# Changing a nanobody against tetrahydromethanopterin S-methyltransferase subunit A

The starting design was a 119-residue nanobody that sat against a helix, a strand and the adjoining loops near the end of its target, tetrahydromethanopterin S-methyltransferase subunit A from Nitrososphaerota (possibly one domain of the protein).

Target sequence: MANITFIKKLENIAGRLCEILIPIKDEYFIGKGKTVAICTLSSMDLLQTIARTEGVMNRILIVGRLLSENKGIDTLIKFTLKHPELRYIVVCGNDVKGHQSGQALLSLYRNGVSRDSKIIGATGPQPFLTHLHADIESFRKQITIYDLIKCGELETVKATLSSFGH

Starting nanobody: QVKLEESGGGLVQAGRSLRLSCAASEHLSSFKFIGWFRQAPGKERESVAVIHWFNGRISYADSVKGRFTISRDNAKKTLYLQMNSLKPEDTAVYYCAALGSSDNGPVSWGQGTQVTVSS

Numbering runs sequentially along each chain and follows no antibody scheme. The binder's F33, F37, S47, V50, V107 and W109 lay along the target helix between T156 and S163. In CDR2, H52 met the target's Y146, S163 and F164, and R57 reached its Y88. In CDR3, N104 held the target's D147 to I149.

Every structure and binding effect described here was computed, and none was measured. Each variant was compared with the reference, the best design up to that point. Changed positions always belong to the binder.

## F to S at position 33, R to F at position 57, N to S at position 104

F33 had packed on the target's T160 and S163, R57 had hydrogen-bonded to its Y88, and N104 had gripped D147 through I149. Once these changes were introduced, the nanobody became a far weaker binder in the prediction. It had no reliable placement, so the damage could not be apportioned.

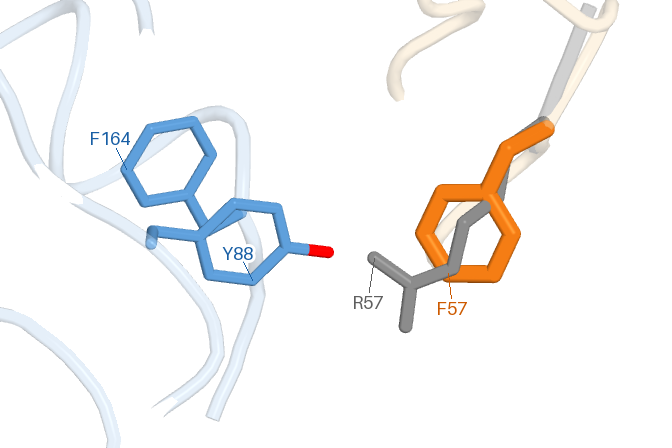
R to F at position 57, overlaid on the earlier pose near target Y88 and F164, with the old side chain gray, the new one orange and target residues blue. Each close-up shows one of several predicted models, with close polar atoms joined by dashes; the text goes by what most predictions agree on, which may be fewer bonds.

## V to T at position 50, R to D at position 57, N to Y at position 104

V50 had rested on the target's S163, while R57 and N104 supplied their hydrogen bonds to Y88 and the D147 region. The bottom line was much poorer predicted binding. Again no dependable pose emerged. Aspartate is much shorter than arginine and may not have reached Y88, though any of the changes could have been responsible.

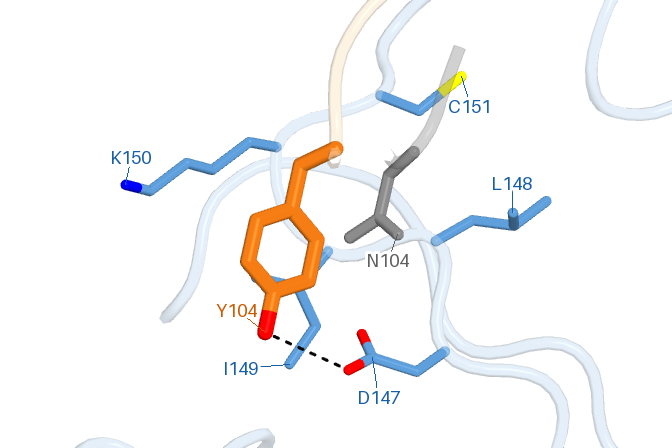
N to Y at position 104, beside target residues D147 through C151.

## H to E at position 52, N to I at position 104

H52 had packed among the target's Y146, S163 and F164, hydrogen-bonding to Y146 and the S163 backbone, and N104 had bonded to D147 and the I149 backbone. Against the target, this variant was predicted to perform far worse than the reference. Its position was uncertain. Glutamate lacks histidine's ring and isoleucine has no polar side-chain atoms, so both sites plausibly suffered.

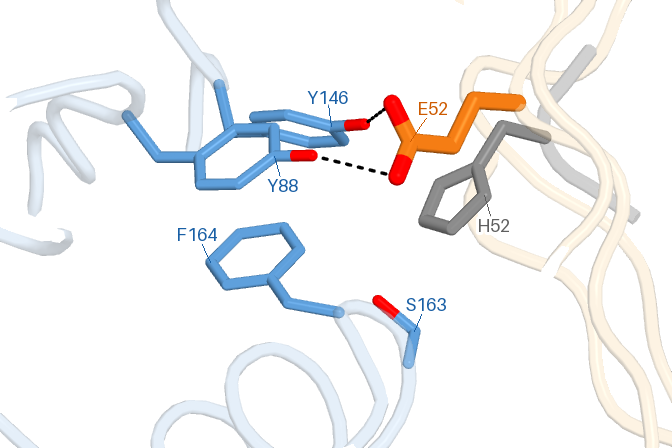
H to E at position 52, with target Y88, Y146, S163 and F164.

## F to W at position 33, G to P at position 105, P to R at position 106

F33 had lain on the target's T160 and S163, whereas G105 only grazed T156, and P106 only grazed E153 and T156. The model suggested that these changes greatly enhanced recognition of the target, and the variant became the reference.

W33 extended its packing to the target's A159 and hydrogen-bonded to T160, as suits a larger ring carrying an NH. P105 packed on L148, and R106 formed a salt bridge with E153. The binder's L99 also gained contact with L148, while its F37 left S162. All three substitutions added contacts, so the gain may have been shared.

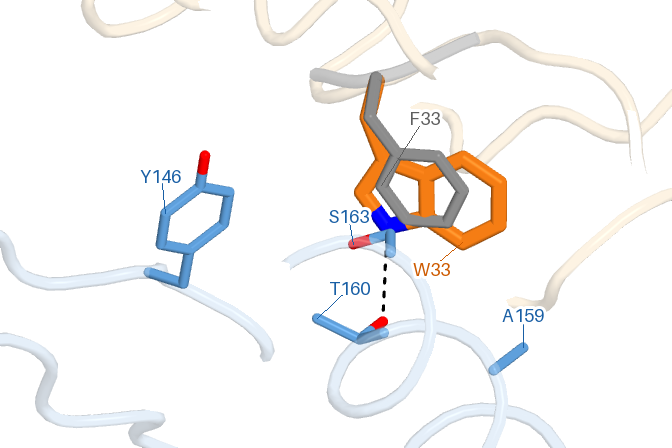
F to W at position 33, with target Y146, A159, T160 and S163.

## F to I at position 54, S to F at position 59, P to G at position 105

F54 had packed on the target's Y109 and T144, S59 had skimmed S163 and F164, and P105 had covered L148. Under these changes, predicted affinity moved sharply downward.

I54 made no lasting contact, and G105 traded the L148 packing for a backbone hydrogen bond to the target's T156. F59 packed on S163 through G165, and the binder's K32 gained a salt bridge with D147, but H52 lost its bond to Y146. The new contacts apparently did not repay the old ones.

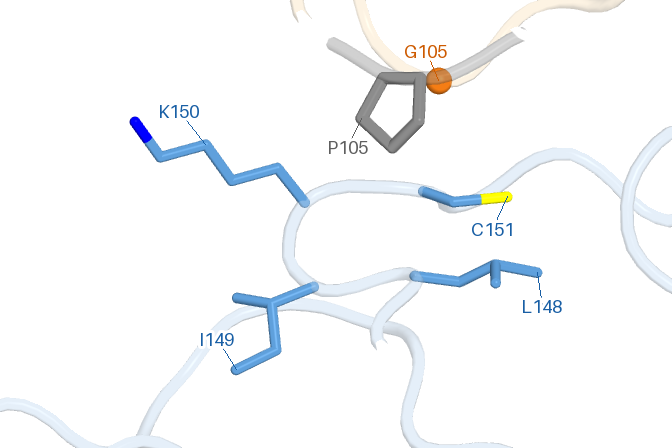
P to G at position 105, beside target L148 through C151.

## L to F at position 28, N to P at position 104

L28 had no consistent target contact, and in this reference N104 only brushed the target's K150. The predicted affinity conferred by the pair exceeded that of the reference, and both were carried forward.

P104 packed on K150, and the binder's neighboring D103 formed a salt bridge with that lysine. The binder's S59 gained a hydrogen bond to the S163 backbone, while F54 left the target's Y109. Proline may have stiffened CDR3 in a useful shape. F28 stayed off the interface, though an indirect contribution remained possible.

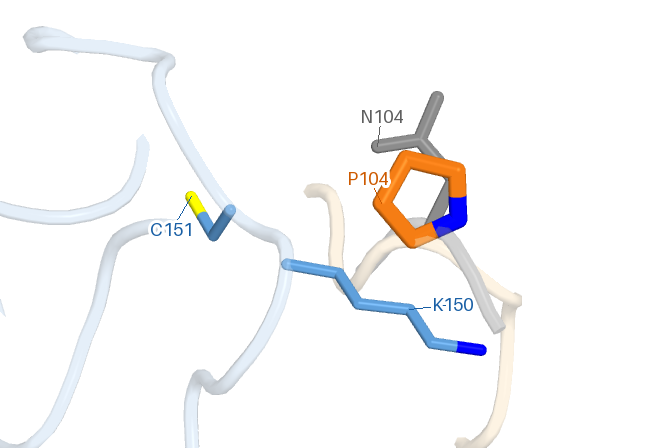
N to P at position 104, with target K150 and C151.

## P to V at position 105, R to Q at position 106

P105 had packed on the target's L148 and C151, and R106 had paired with E153. With these changes introduced, the nanobody became a weaker predicted binder. V105 kept the packing and added K150, but neutral Q106 scarcely reached E153. The missing salt bridge was the likelier cost.

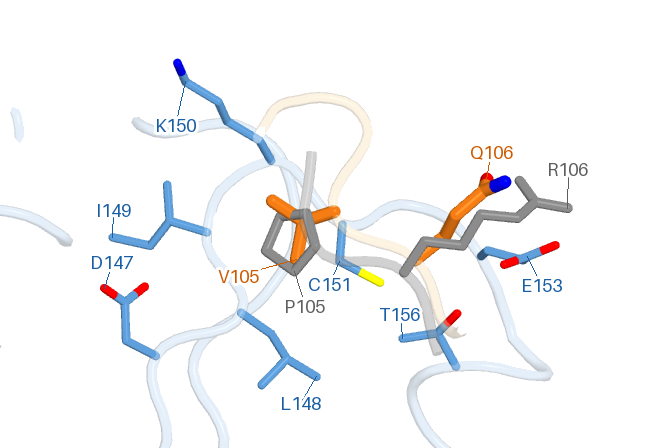
P to V at position 105 and R to Q at position 106, with target D147 through C151, E153 and T156.

## D to Q at position 103, R to N at position 106

D103 and R106 had formed salt bridges with the target's K150 and E153, respectively. The net result was poorer computed binding. Both amides made only glancing contact, and the binder also lost hydrogen bonds from R57 to the F164 backbone and from V107 to T156. Polarity without charge seemed insufficient here.

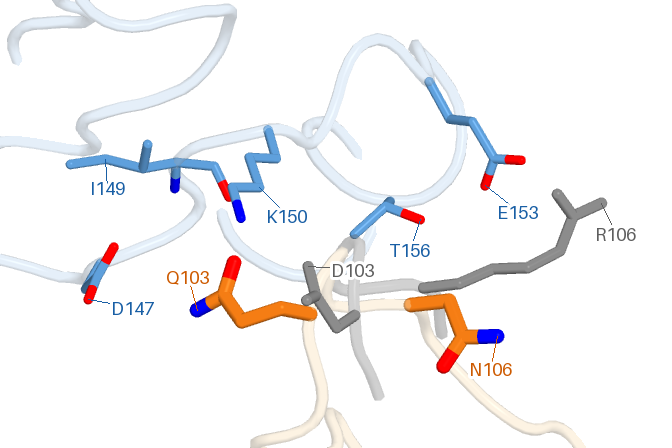
D to Q at position 103 and R to N at position 106, with target D147, I149, K150, E153 and T156.

## S to G at position 59, P to L at position 104

S59 had hydrogen-bonded to the target's S163 backbone, and P104 had rested on K150. This variant performed worse than the reference in the prediction. G59 lost the hydrogen bond. L104 still packed on K150, yet the binder's D103 salt bridge disappeared, hinting that proline had helped position its neighbor.

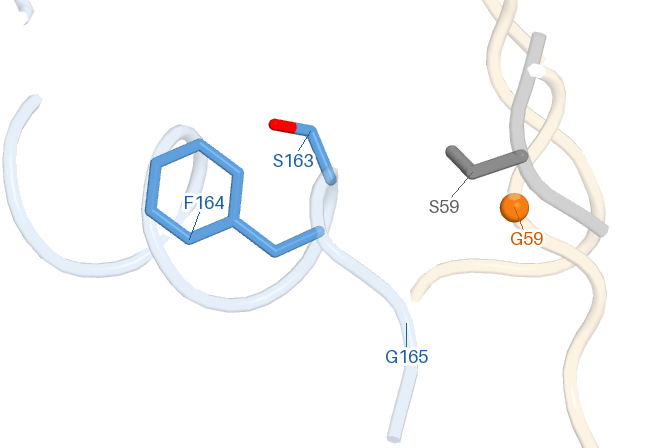
S to G at position 59, with target S163, F164 and G165.

## F to A at position 54, V to Y at position 107

F54 had covered the target's T144 and Y146, while V107 packed on T156 and A159 and hydrogen-bonded to T156 through its backbone. The model suggested that the pair severely hindered recognition. No trustworthy pose resulted. Alanine may have been too small for the strand, or tyrosine too bulky for the helix.

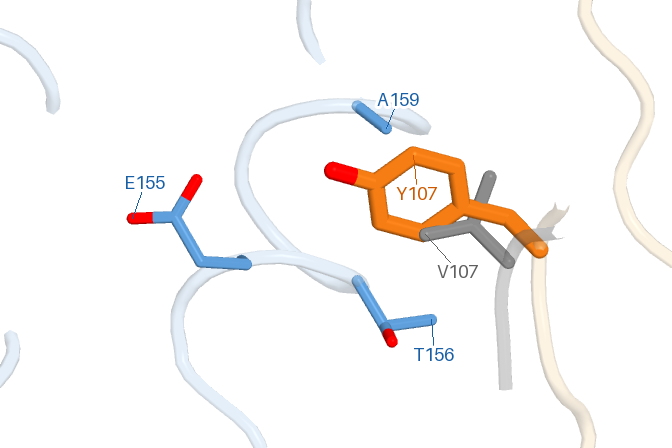
V to Y at position 107, with target E155, T156 and A159.

## V to Y at position 50, D to Q at position 103

V50 had packed on the target's S163, and D103 had paired with K150. Under these changes, computed affinity fell steeply.

Y50 hydrogen-bonded to the target's backbone at S163 and G165, but the binder's S47 lost its bonds to S162 and F54 slipped off Y146. Q103 hardly touched K150. The large ring may have pushed its neighbors away, compounding the lost charge pair.

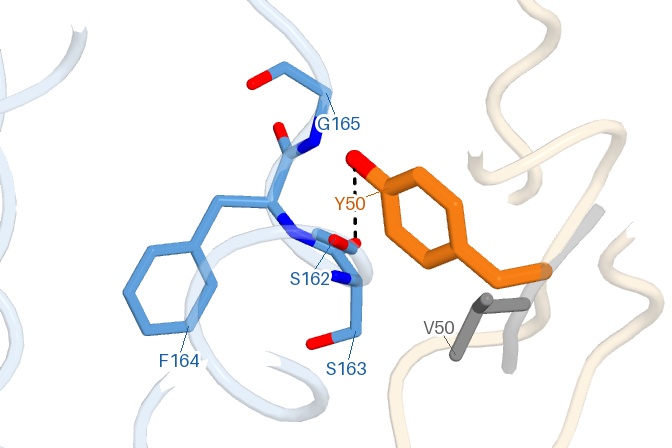
V to Y at position 50, beside target S162 through G165.

## P to Q at position 104, V to S at position 107

P104 had lain against the target's K150, and V107 against T156 and A159. The predicted affinity of this variant trailed far behind the reference.

S107 added a hydrogen bond to T156 but gave up A159. Q104 kept contact with K150, yet the binder again lost its D103 salt bridge, along with the R57 bond to F164. An extra polar contact seemed a poor substitute for valine's nonpolar fit.

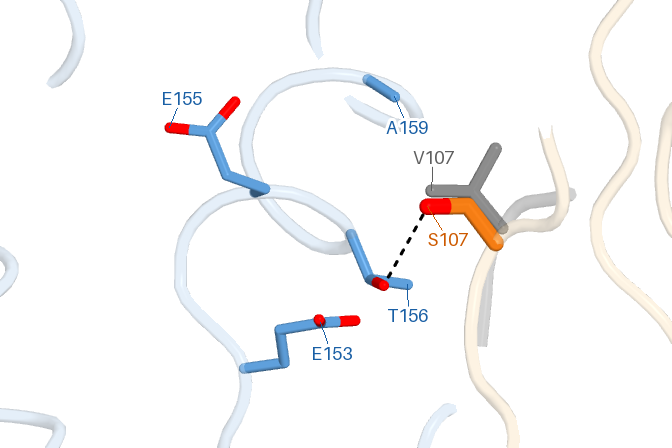
V to S at position 107, with target E153, E155, T156 and A159.

## P to L at position 104, V to I at position 107

The same prior contacts were involved, P104 on the target's K150 and V107 on T156 and A159. Once leucine and isoleucine were introduced, the nanobody became a much weaker predicted binder.

I107 packed on T156 but lost A159 and the backbone hydrogen bond. L104 stayed on K150, while the binder's D103 salt bridge, R57 bond to F164 and R106 packing on E153 vanished. The drop exceeded that of the earlier L104 variant, suggesting that position 107 had little room for even one more carbon.

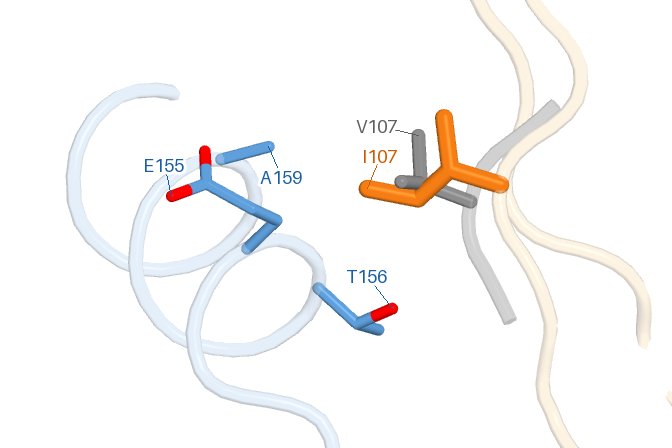
V to I at position 107, with target E155, T156 and A159.

## W to S at position 33, L to E at position 99, P to L at position 105

W33 had spanned the target's A159, T160 and S163, while L99 and P105 both packed on L148, the proline also meeting C151. The bottom line was far poorer predicted binding. The binder could not be placed reliably. Losing the indole and putting a charge beside L148 were both plausible causes.

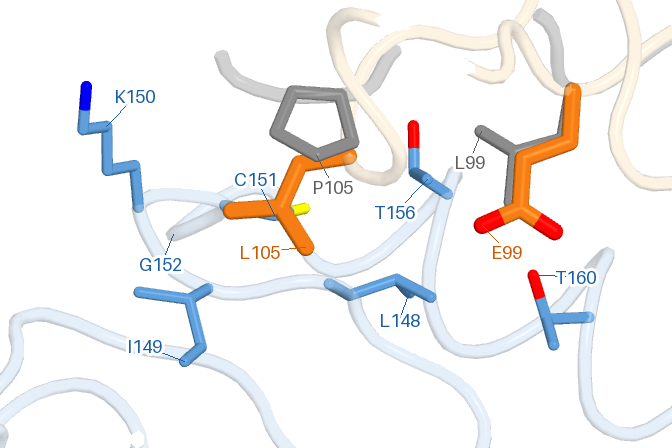
P to L at position 105 and L to E at position 99, overlaid on the earlier pose with target L148 through G152, T156 and T160.

## D to E at position 103, R to Y at position 106

D103 had bridged to the target's K150, and R106 to its E153. Against the target, this variant was predicted to fare worse than the reference. E103 preserved its salt bridge, but Y106 left E153 and only skimmed T156. The binder's R57 and S59 also lost hydrogen bonds to the target backbone. Removing arginine again looked like the main cost.

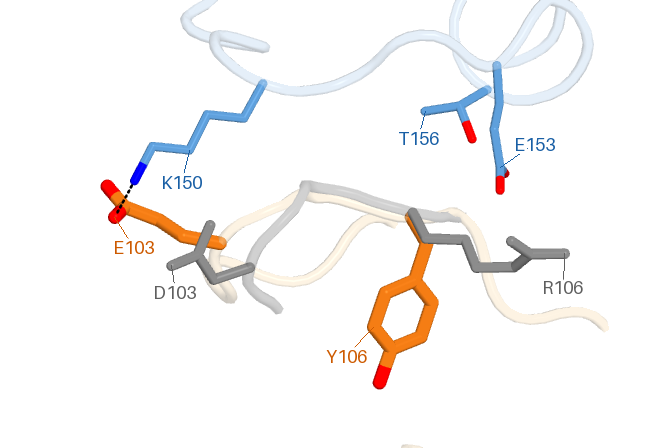
D to E at position 103 and R to Y at position 106, with target K150, E153 and T156.

## F to M at position 54, R to N at position 106

F54 had packed on the target's T144 and Y146, and R106 on E153. The model suggested that these changes hindered recognition. M54 merely brushed the target's Y109 and I145, and N106 lost E153. The binder's P105 also left C151, and V107 lost its bond to T156. Both substitutions gave up contacts, so either could have contributed.

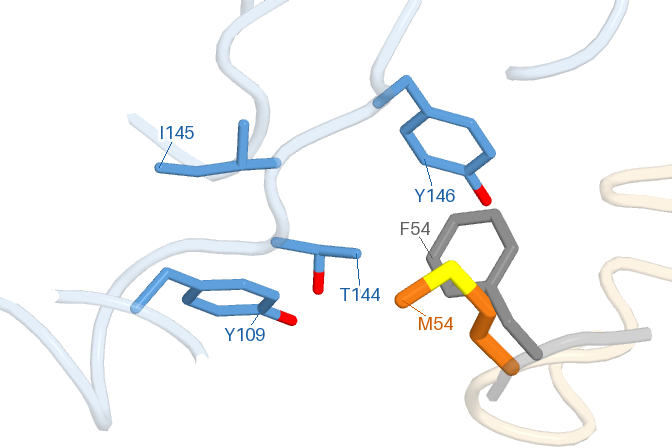
F to M at position 54, with target Y109 and T144 through Y146.

## F to L at position 54, L to V at position 99

F54 had rested on the target's T144 and Y146, and L99 on L148. Under these changes, predicted affinity moved upward, and the variant became the reference.

L54 retained the strand packing, which I54 and M54 had not managed in their variants, so shape probably mattered beyond hydrophobicity. V99 made only faint contact. The binder's V107 gained packing on the target's E155, while S47 lost a bond to S162 and W109 left A159. These contacts did not clearly explain the gain.

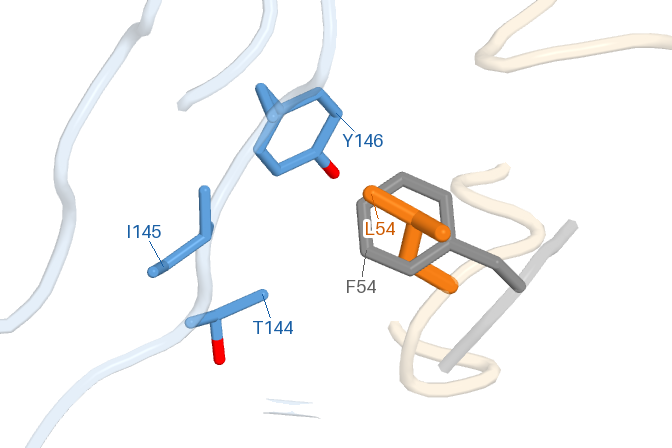
F to L at position 54, with target T144, I145 and Y146.

## The final design and what the target wants

That last variant was the best overall, with a confidently modeled interface and far better predicted binding than the start. It carried the new residues F28, W33, L54, V99, P104, P105 and R106.

Final nanobody: QVKLEESGGGLVQAGRSLRLSCAASEHFSSFKWIGWFRQAPGKERESVAVIHWLNGRISYADSVKGRFTISRDNAKKTLYLQMNSLKPEDTAVYYCAAVGSSDPPRVSWGQGTQVTVSS

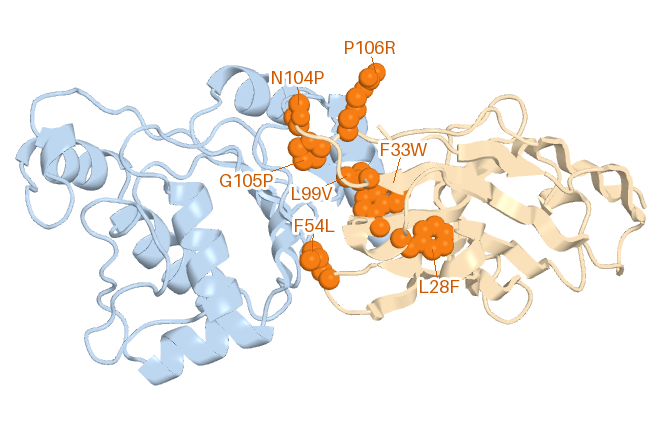
The final complex, with the target pale blue, the binder pale orange and side chains that differ from the start as orange spheres.

Along the target helix, the predictions favored tryptophan at binder position 33, over A159, T160 and S163, and compact valines at 50 and 107. The binder's S47 and W109 added hydrogen bonds to S162 and E155. Toward the target strand, they favored H52 against Y146, leucine at 54 on T144 and Y146, and R57 reaching Y88, with the binder's K32 bonding to the D147 backbone.

At the target loop, the predictions favored an acid at binder position 103 for K150 and arginine at 106 for E153. Between them sat prolines at 104 and 105, packing on K150, L148 and C151.

They disfavored variants that neutralized either charge, replaced either proline, shrank position 33 to serine, put tyrosine at 50 or exchanged V107. Because every variant combined changes, these preferences were inferences, best supported where a pattern recurred, as at positions 104, 106 and 107.